The target is a recombinase from the FCB group, possibly just one domain of it.

Target sequence: MNDKEYELWKKTVEKIVSENKTILEEFEFWLQTKKLSIKTINNHIFNIDFFINDYLVRYEPIKAKDGAYEIGSFLGDFYIRKAMWASKSSLMENIVSFKKFYTFMVEANKTNIADFHEMKEIIKNEREEWFNSLEQFDSLAFDYEIDKFNKL

Starting nanobody, numbered sequentially along the chain: QVQLVESGGGLVQAGGSLRLSCAASESLDSLDSVGWFRQAPGPEREFVATIVFFGDSTYYRNSVKGRFTISRDNAKNTVYLQMNNMKPEDTAVYYCAADGEEDHDPRGDLYYWGQGTQVTVSS

Co-folded model of the target and the binder:
Amino acid sequence: MNDKEYELWKKTVEKIVSENKTILEEFEFWLQTKKLSIKTINNHIFNIDFFINDYLVRYEPIKAKDGAYEIGSFLGDFYIRKAMWASKSSLMENIVSFKKFYTFMVEANKTNIADFHEMKEIIKNEREEWFNSLEQFDSLAFDYEIDKFNKL
Amino acid sequence: QVQLVESGGGLVQAGGSLRLSCAASESLDSLDSVGWFRQAPGPEREFVATIVFFGDSTYYRNSVKGRFTISRDNAKNTVYLQMNNMKPEDTAVYYCAADGEEDHDPRGDLYYWGQGTQVTVSS
């Protein structure tokens, strides 16, 4: 990537992140109408913030409205490798967060309902594989580190 | 290869504070994230906090939110964990971990670990 391409990419990311801030504020307000605890709301905002601001804009920038079908590459790969806090429980919570967020996005006319239905099909067909991948990664990450120290 | 050195551990009374340091052998700009894990007596390390350098996003284990703060100093290649209002259950060996830039090599997908620093919180 040359300097001009990098600067254009950077400006695109900055614009999307700014838009995402507004979307997250609207989503938080929407969650408040659902009789959820403040802790639960904060967890959903945290999960979606990481997805839209750390994943969707990391490479080829993707707007939040277009991210529904990225759930598989996110929860099945990126989240497992790059979220140091990842666990089976947080992966399950992310699935709930995605369903709530894209429900909000459809209701707000920001995401079409066909993308939401596709996302639900991805979850149905792939979620068990995501949990298996997380377990495999955790096993390798800690076992490799132990073996490295023991080989001294 | 990144080497990490933790420091700042010790003995503290409940309600007290400590600051841990994680000094990296390379510029923090060459890393995706640095985080802290801890291991109490028992088999498993648990996540504590991380800073993701893309955007300076910070993430915390729920039991430490509001008490612990992760931060960085690029000039010193150092990540800090400020631990306030400490509790006996925070007693553990604390490990710094780093994740490099995106790499599809299986070995590049693993974290780099420090040797750990002991934190003991007396009741």

Every structure and every effect on binding described here is computed, not measured.

## Thr50 to Ile

The binder's Thr50, in CDR2, rests against the target's Met84 and Trp85. What happens to binding if it becomes Ile?

It is predicted to drop, and the mutant has no reliable pose. Ile is larger and lacks the hydroxyl, so this spot may need a small or partly polar side chain.

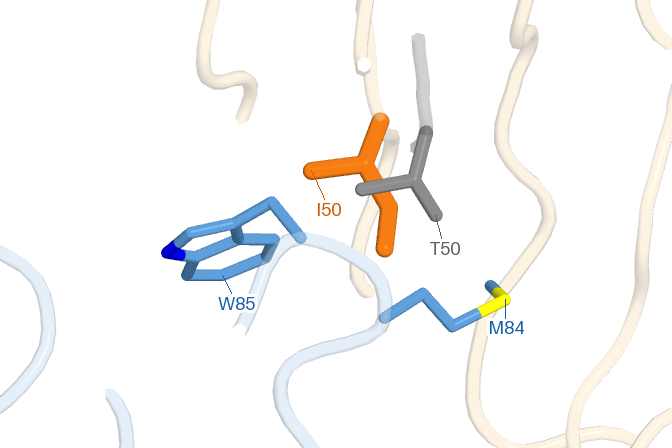
Thr50 to Ile beside Met84 and Trp85, with the old side chain gray, the new one orange and target residues blue. Throughout, dashed lines are the polar contacts of just the one model drawn; the description keeps to bonds found in a majority of the models.

## Gly35 to Tyr

Gly35, in the binder's CDR1, grazes the target's Met84. Does Tyr here strengthen or weaken the complex?

It weakens the modelled complex greatly, leaving no dependable pose. Glycine has no side chain, and a ring probably takes up room that Met84 needs.

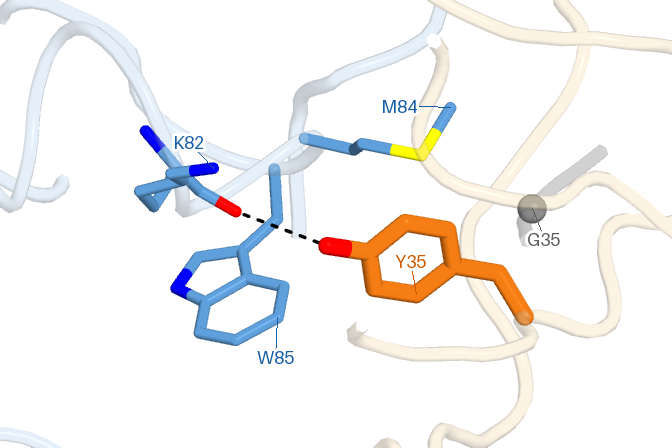
Gly35 to Tyr, with the target's Lys82, Met84 and Trp85.

## Phe54 to Tyr

The binder's Phe54, in CDR2, lies against the target's Trp9, Asp54 and Val57. Can I order the Tyr mutant without worrying about losing binding?

No, binding is expected to fall, and the pose becomes uncertain. The added hydroxyl may be hard to accommodate in this partly nonpolar patch.

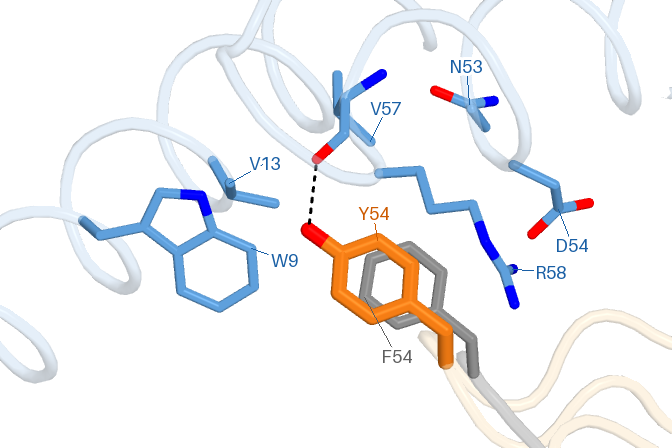
Phe54 to Tyr, with target residues including Trp9, Asp54 and Val57.

## Tyr59 to Phe

The binder's Tyr59, in CDR2, sits among the target's Phe46, Phe50 and Trp85. Which binds more tightly, the Phe mutant or the current lead?

The current lead does, by prediction, and the mutant cannot be placed with confidence. Only the hydroxyl is removed, which suggests it matters, although the starting contacts do not show why.

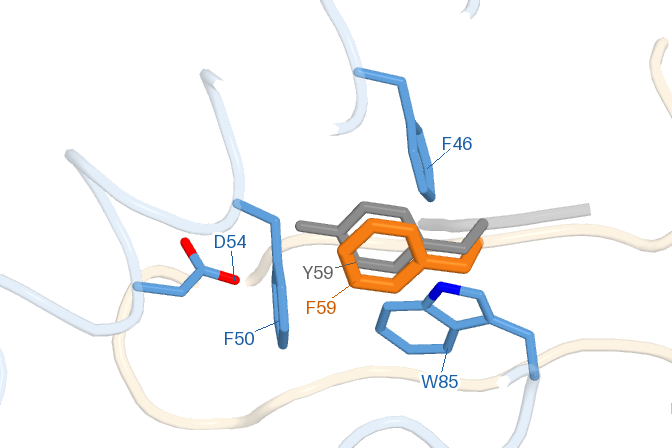
Tyr59 to Phe, with the target's Phe46, Phe50, Asp54 and Trp85.

## Tyr111 to His

Tyr111, in the binder's CDR3, leans on the target's Met84. Does changing it to His cost any binding?

Yes, computed binding is lost, along with any trustworthy pose. The smaller, more polar ring may cover the methionine less well.

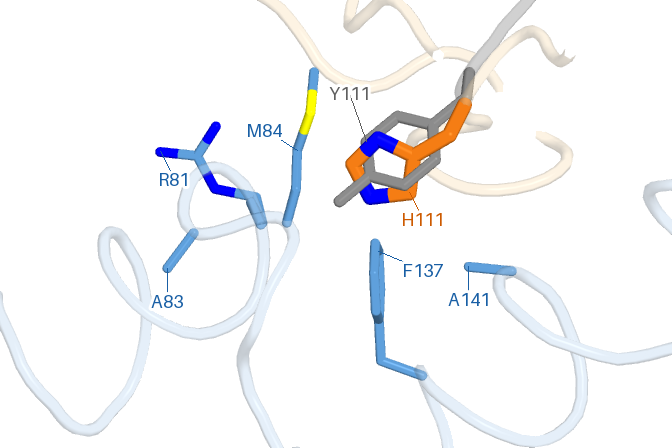
Tyr111 to His, with target residues including Arg81, Met84 and Phe137.

## Val34 to Ile

The binder's Val34, in CDR1, only brushes the target's Met84. What happens to binding with Ile?

It likely stays put, so the current lead keeps Val. Ile makes the same faint contact, and its extra carbon apparently adds little.

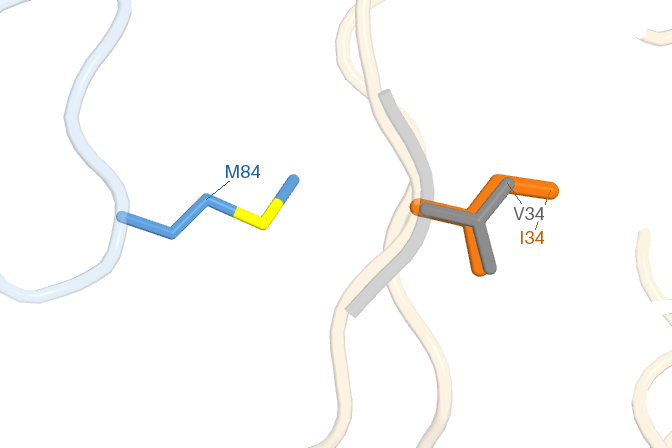
Val34 to Ile, with the target's Met84.

## Gly35 to Leu

The binder's Gly35 lies at the edge of the target's Met84. Does Leu strengthen or weaken the complex?

It weakens it sharply in the prediction, and no convincing pose emerges. Leu and Tyr fare alike, pointing to a lack of room for bulk.

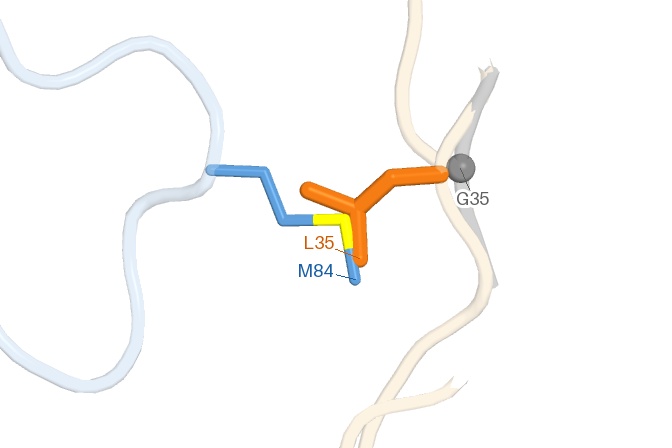
Gly35 to Leu, laid onto the earlier design's pose, with the target's Met84.

## Tyr111 to Thr

The binder's Tyr111 puts its ring against the target's Met84. Can I order Thr there without risking binding?

No, predicted binding drops steeply, and the mutant has no settled pose. Thr is probably too short to replace the ring's packing in this arrangement.

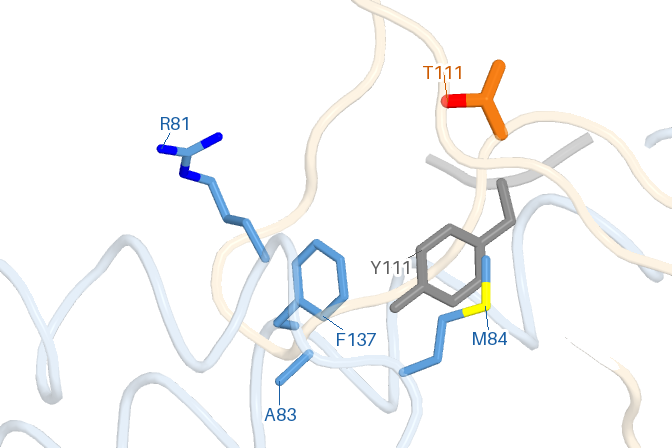
Tyr111 to Thr, laid onto the earlier design's pose, with target residues including Met84 and Phe137.

## Asp109 to Tyr

Asp109, in the binder's CDR3, forms a salt bridge with the target's Arg81. Which binds more tightly, the Tyr mutant or the current lead?

The mutant is predicted to, and it becomes the current lead. Tyr109 merely skims the target's Lys151, while both the salt bridge and the hydrogen bond from the binder's Glu102 to the target's Tyr59 disappear. These changes do not explain the gain, but they suggest the salt bridge is dispensable.

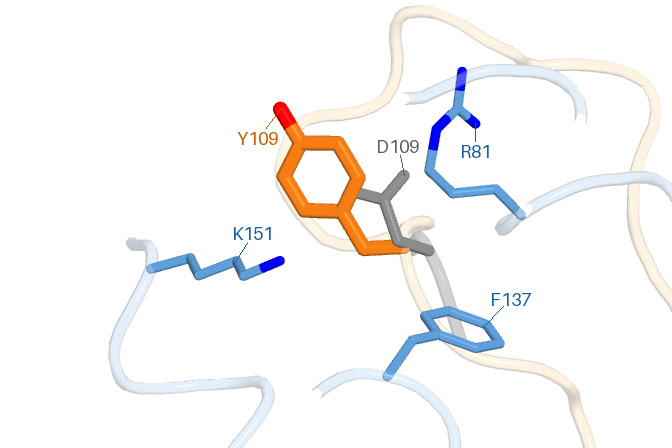
Asp109 to Tyr, with the target's Arg81, Phe137 and Lys151.

## Ala98 to Tyr

The binder's Ala98, in CDR3, makes slight contact with the target's Met84. Does Tyr cost any binding?

Yes, modelled binding declines, so Ala stays. Tyr reaches Met84 just as faintly, and its bulk may disturb the base of the loop without adding useful packing.

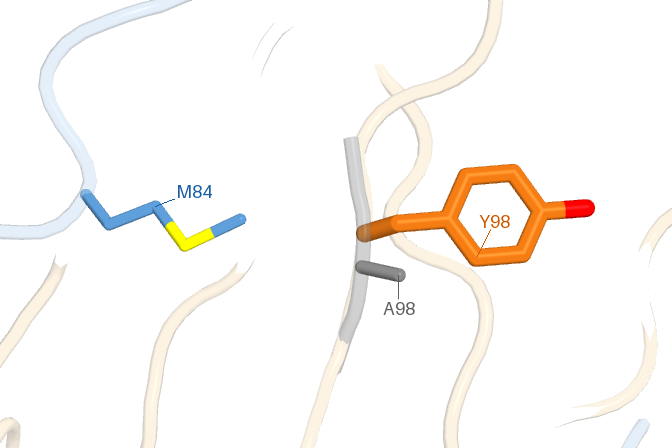
Ala98 to Tyr, with the target's Met84.

## Asp103 to Thr

Asp103, in the binder's CDR3, lightly touches the target's Arg81 and Lys82. What happens to binding with Thr?

It is expected to stay about level, and the edit is not kept. Thr103 has no lasting target contact, while the pose shifts and the binder's Tyr109 settles against the target's Phe137. The charge at 103 seems to contribute little.

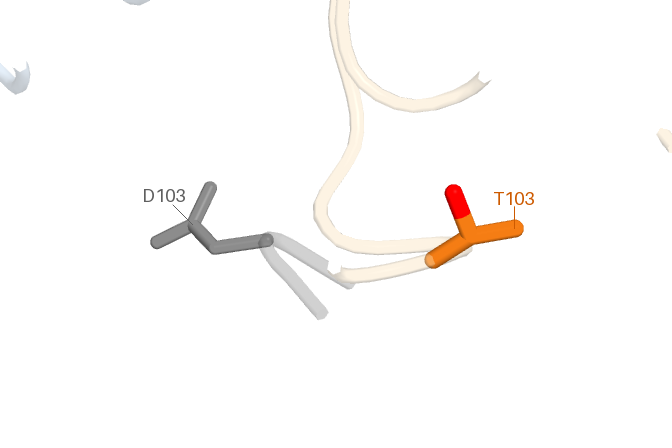
Asp103 to Thr, with the old binder laid onto the new pose and no target residue close enough to draw.

## Tyr111 to Ile

In the current lead, Tyr111 contacts the target's Met84 and Phe137. Does Ile strengthen or weaken the complex?

It weakens the computed complex severely, and the pose is unreliable. With the surrounding residues as they are, a shorter, branched side chain may be unable to span both partners.

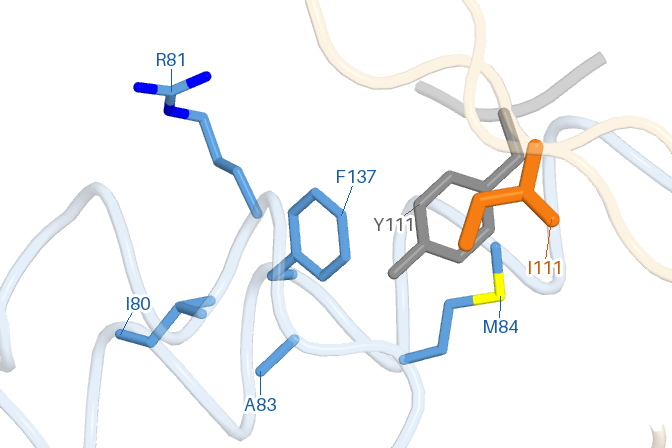
Tyr111 to Ile, with target residues including Met84 and Phe137.

## Leu110 to Ser and Tyr111 to Thr

The binder's Leu110 and Tyr111, both in CDR3, lie against the target's Phe137, and Tyr111 also meets Met84. Can I order Ser110 with Thr111 without losing binding?

No, binding likely plunges, and the mutant has no credible pose. Two small polar residues probably give up too much nonpolar surface. Thr111 alone was already very damaging in the starting design, so the share due to Ser110 is unknown.

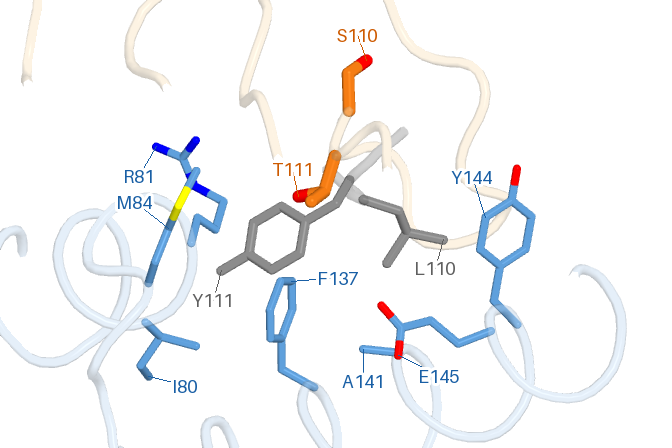
Leu110 to Ser and Tyr111 to Thr, with target residues including Met84, Phe137 and Tyr144.

## Asp32 to Glu

The binder's Asp32, in CDR1, forms salt bridges with the target's Arg58 and Lys82. Which binds more tightly, the Glu mutant or the current lead?

The current lead, according to the prediction. Glu keeps the bridge to Arg58 but only rests against Lys82. Its extra length may position the charge less well between the two.

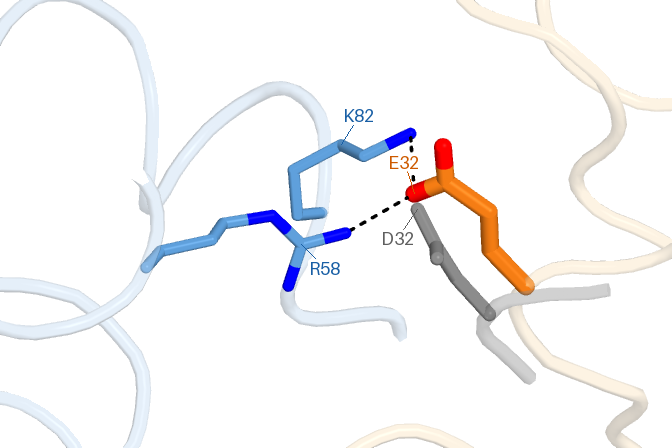
Asp32 to Glu, with the target's Arg58 and Lys82.

## Tyr111 to Leu

The binder's Tyr111 spans the target's Met84 and Phe137. Does Leu cost any binding?

Yes, a great deal of predicted binding, and no firm pose remains. As with Ile, being hydrophobic seems insufficient to replace the ring in the current lead.

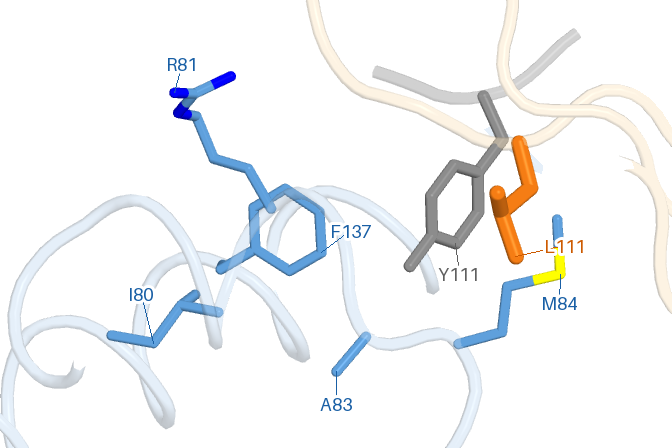
Tyr111 to Leu, with target residues including Met84 and Phe137.

## Gly55 to Leu

Gly55, in the binder's CDR2, has no consistent contact with the target. What happens to binding with Leu?

It rises strongly in the prediction, and this mutant, which retains Tyr109, becomes the current lead. Leu55 packs against the target's Asn53, and the binder's Tyr59 gains a hydrogen bond to the target's Asp54. Leu probably fills unused space and steadies CDR2 against this helix.

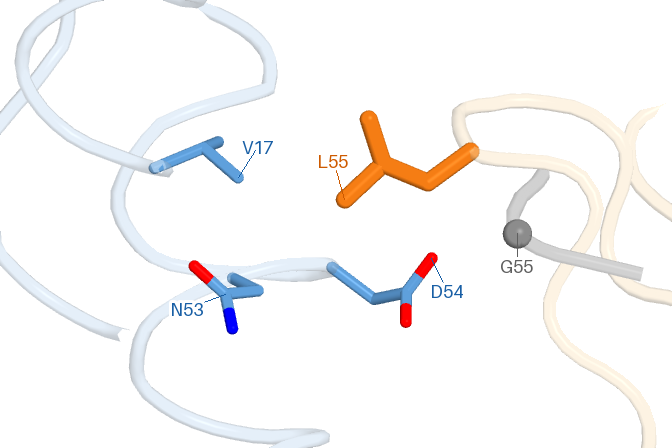
Gly55 to Leu, with the target's Val17, Asn53 and Asp54.

## Leu55 to Asn

The binder's Leu55 sits against the target's Asn53. Does Asn at 55 strengthen or weaken the complex?

It weakens the modelled complex, so Leu stays. Asn55 only grazes the target's Asn53 and Asp54. The binder's Glu102 regains its hydrogen bond to the target's Tyr59, but the target's Asp54 loses packing from the binder's Phe54 and a hydrogen bond from its Ser57. Since Asn and Leu are similar in size, nonpolar character probably matters here.

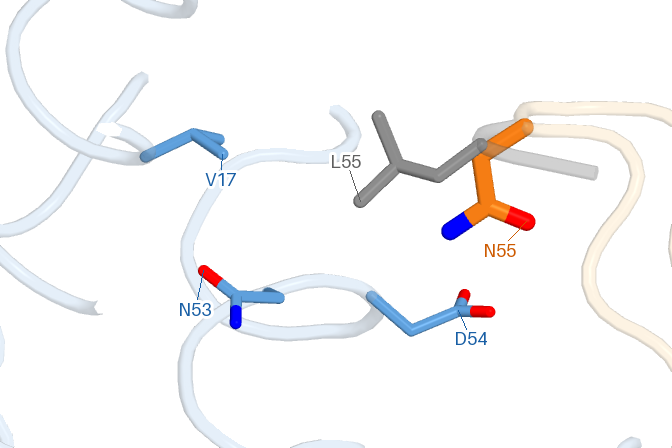
Leu55 to Asn, with the target's Val17, Asn53 and Asp54.

## Asp99 to Asn and Tyr111 to Ile

In the binder's CDR3, Asp99 packs and forms a salt bridge with the target's Lys82, while Tyr111 contacts Met84 and Phe137. Can I order Asn99 with Ile111 without losing binding?

Yes, binding is predicted to improve, and both edits are kept. Asn99 hydrogen-bonds to Lys82 and packs against it and Met84, while Ile111 retains only the Met84 contact.

The pose shifts. The binder's Phe37, Phe47 and Val52 gain packing on the target's Trp85, Phe46 and Asp54, respectively. The binder's Phe47 and Thr50 leave Met84, and its Asp32 loses the salt bridge to Lys82.

This rearrangement may explain why Ile111 is now tolerated. Neither edit can take the credit alone, because Asn99 was never tried separately and the earlier Ile111 mutant also lacked Leu55.

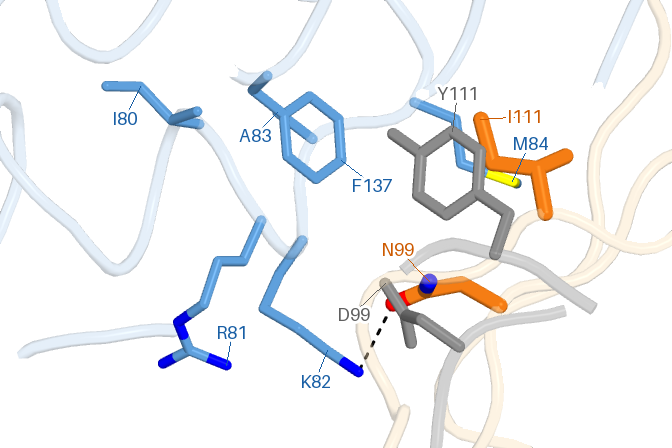
Asp99 to Asn and Tyr111 to Ile, with target residues including Lys82, Met84 and Phe137.

## What the target wants

The best design carries Leu55, Asn99, Tyr109 and Ile111. It has a confidently modelled interface and is predicted to bind far better than the starting nanobody.

Final sequence: QVQLVESGGGLVQAGGSLRLSCAASESLDSLDSVGWFRQAPGPEREFVATIVFFLDSTYYRNSVKGRFTISRDNAKNTVYLQMNNMKPEDTAVYYCAANGEEDHDPRGYLIYWGQGTQVTVSS

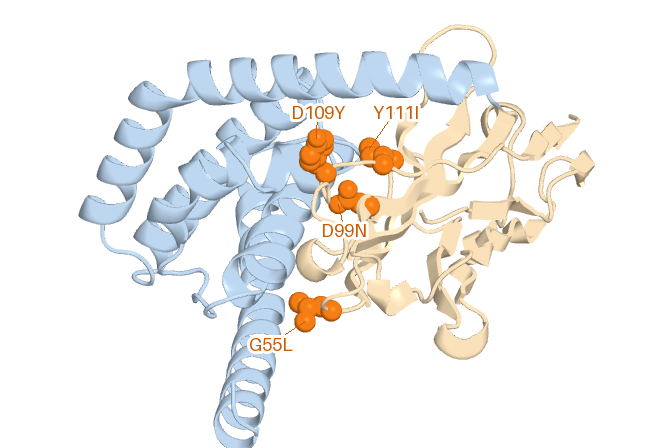
The final complex, with the target pale blue, the binder pale orange and side chains that differ from the start as orange spheres.

Against the target's helices, the predictions favor a mostly nonpolar CDR2. The binder's Phe54 covers Trp9, Val57 and Arg58, its Leu55 covers Val17 and Asn53, and its Tyr59 meets Phe46 and Phe50. Hydroxyls on the binder's Ser57 and Tyr59 suit the target's Asp54.

Around the target's Met84 and Trp85, they favor packing from the binder's Phe37, Phe47, Thr50, Asn99 and Ile111, with Gly35 and Ala98 kept small. Nearby, the binder's Tyr109 and Leu110 offer hydrophobic surface to the target's Phe137, Leu140 and Tyr144.

The target's basic residues take polar partners: the binder's Asp32 for Arg58, Glu102 for Arg81, and Asn99 with the CDR3 backbone for Lys82. The starting salt bridges from binder positions 99 and 109 appear replaceable.

In the binder, the predictions argue against bulk at 35 or 98, Glu at 32, Ile at 50, Tyr at 54, Asn at 55 and Phe at 59. They also disfavor replacing Tyr111 on its own, since Ile is favored there only alongside Asn99 in a design that already has Leu55 and Tyr109.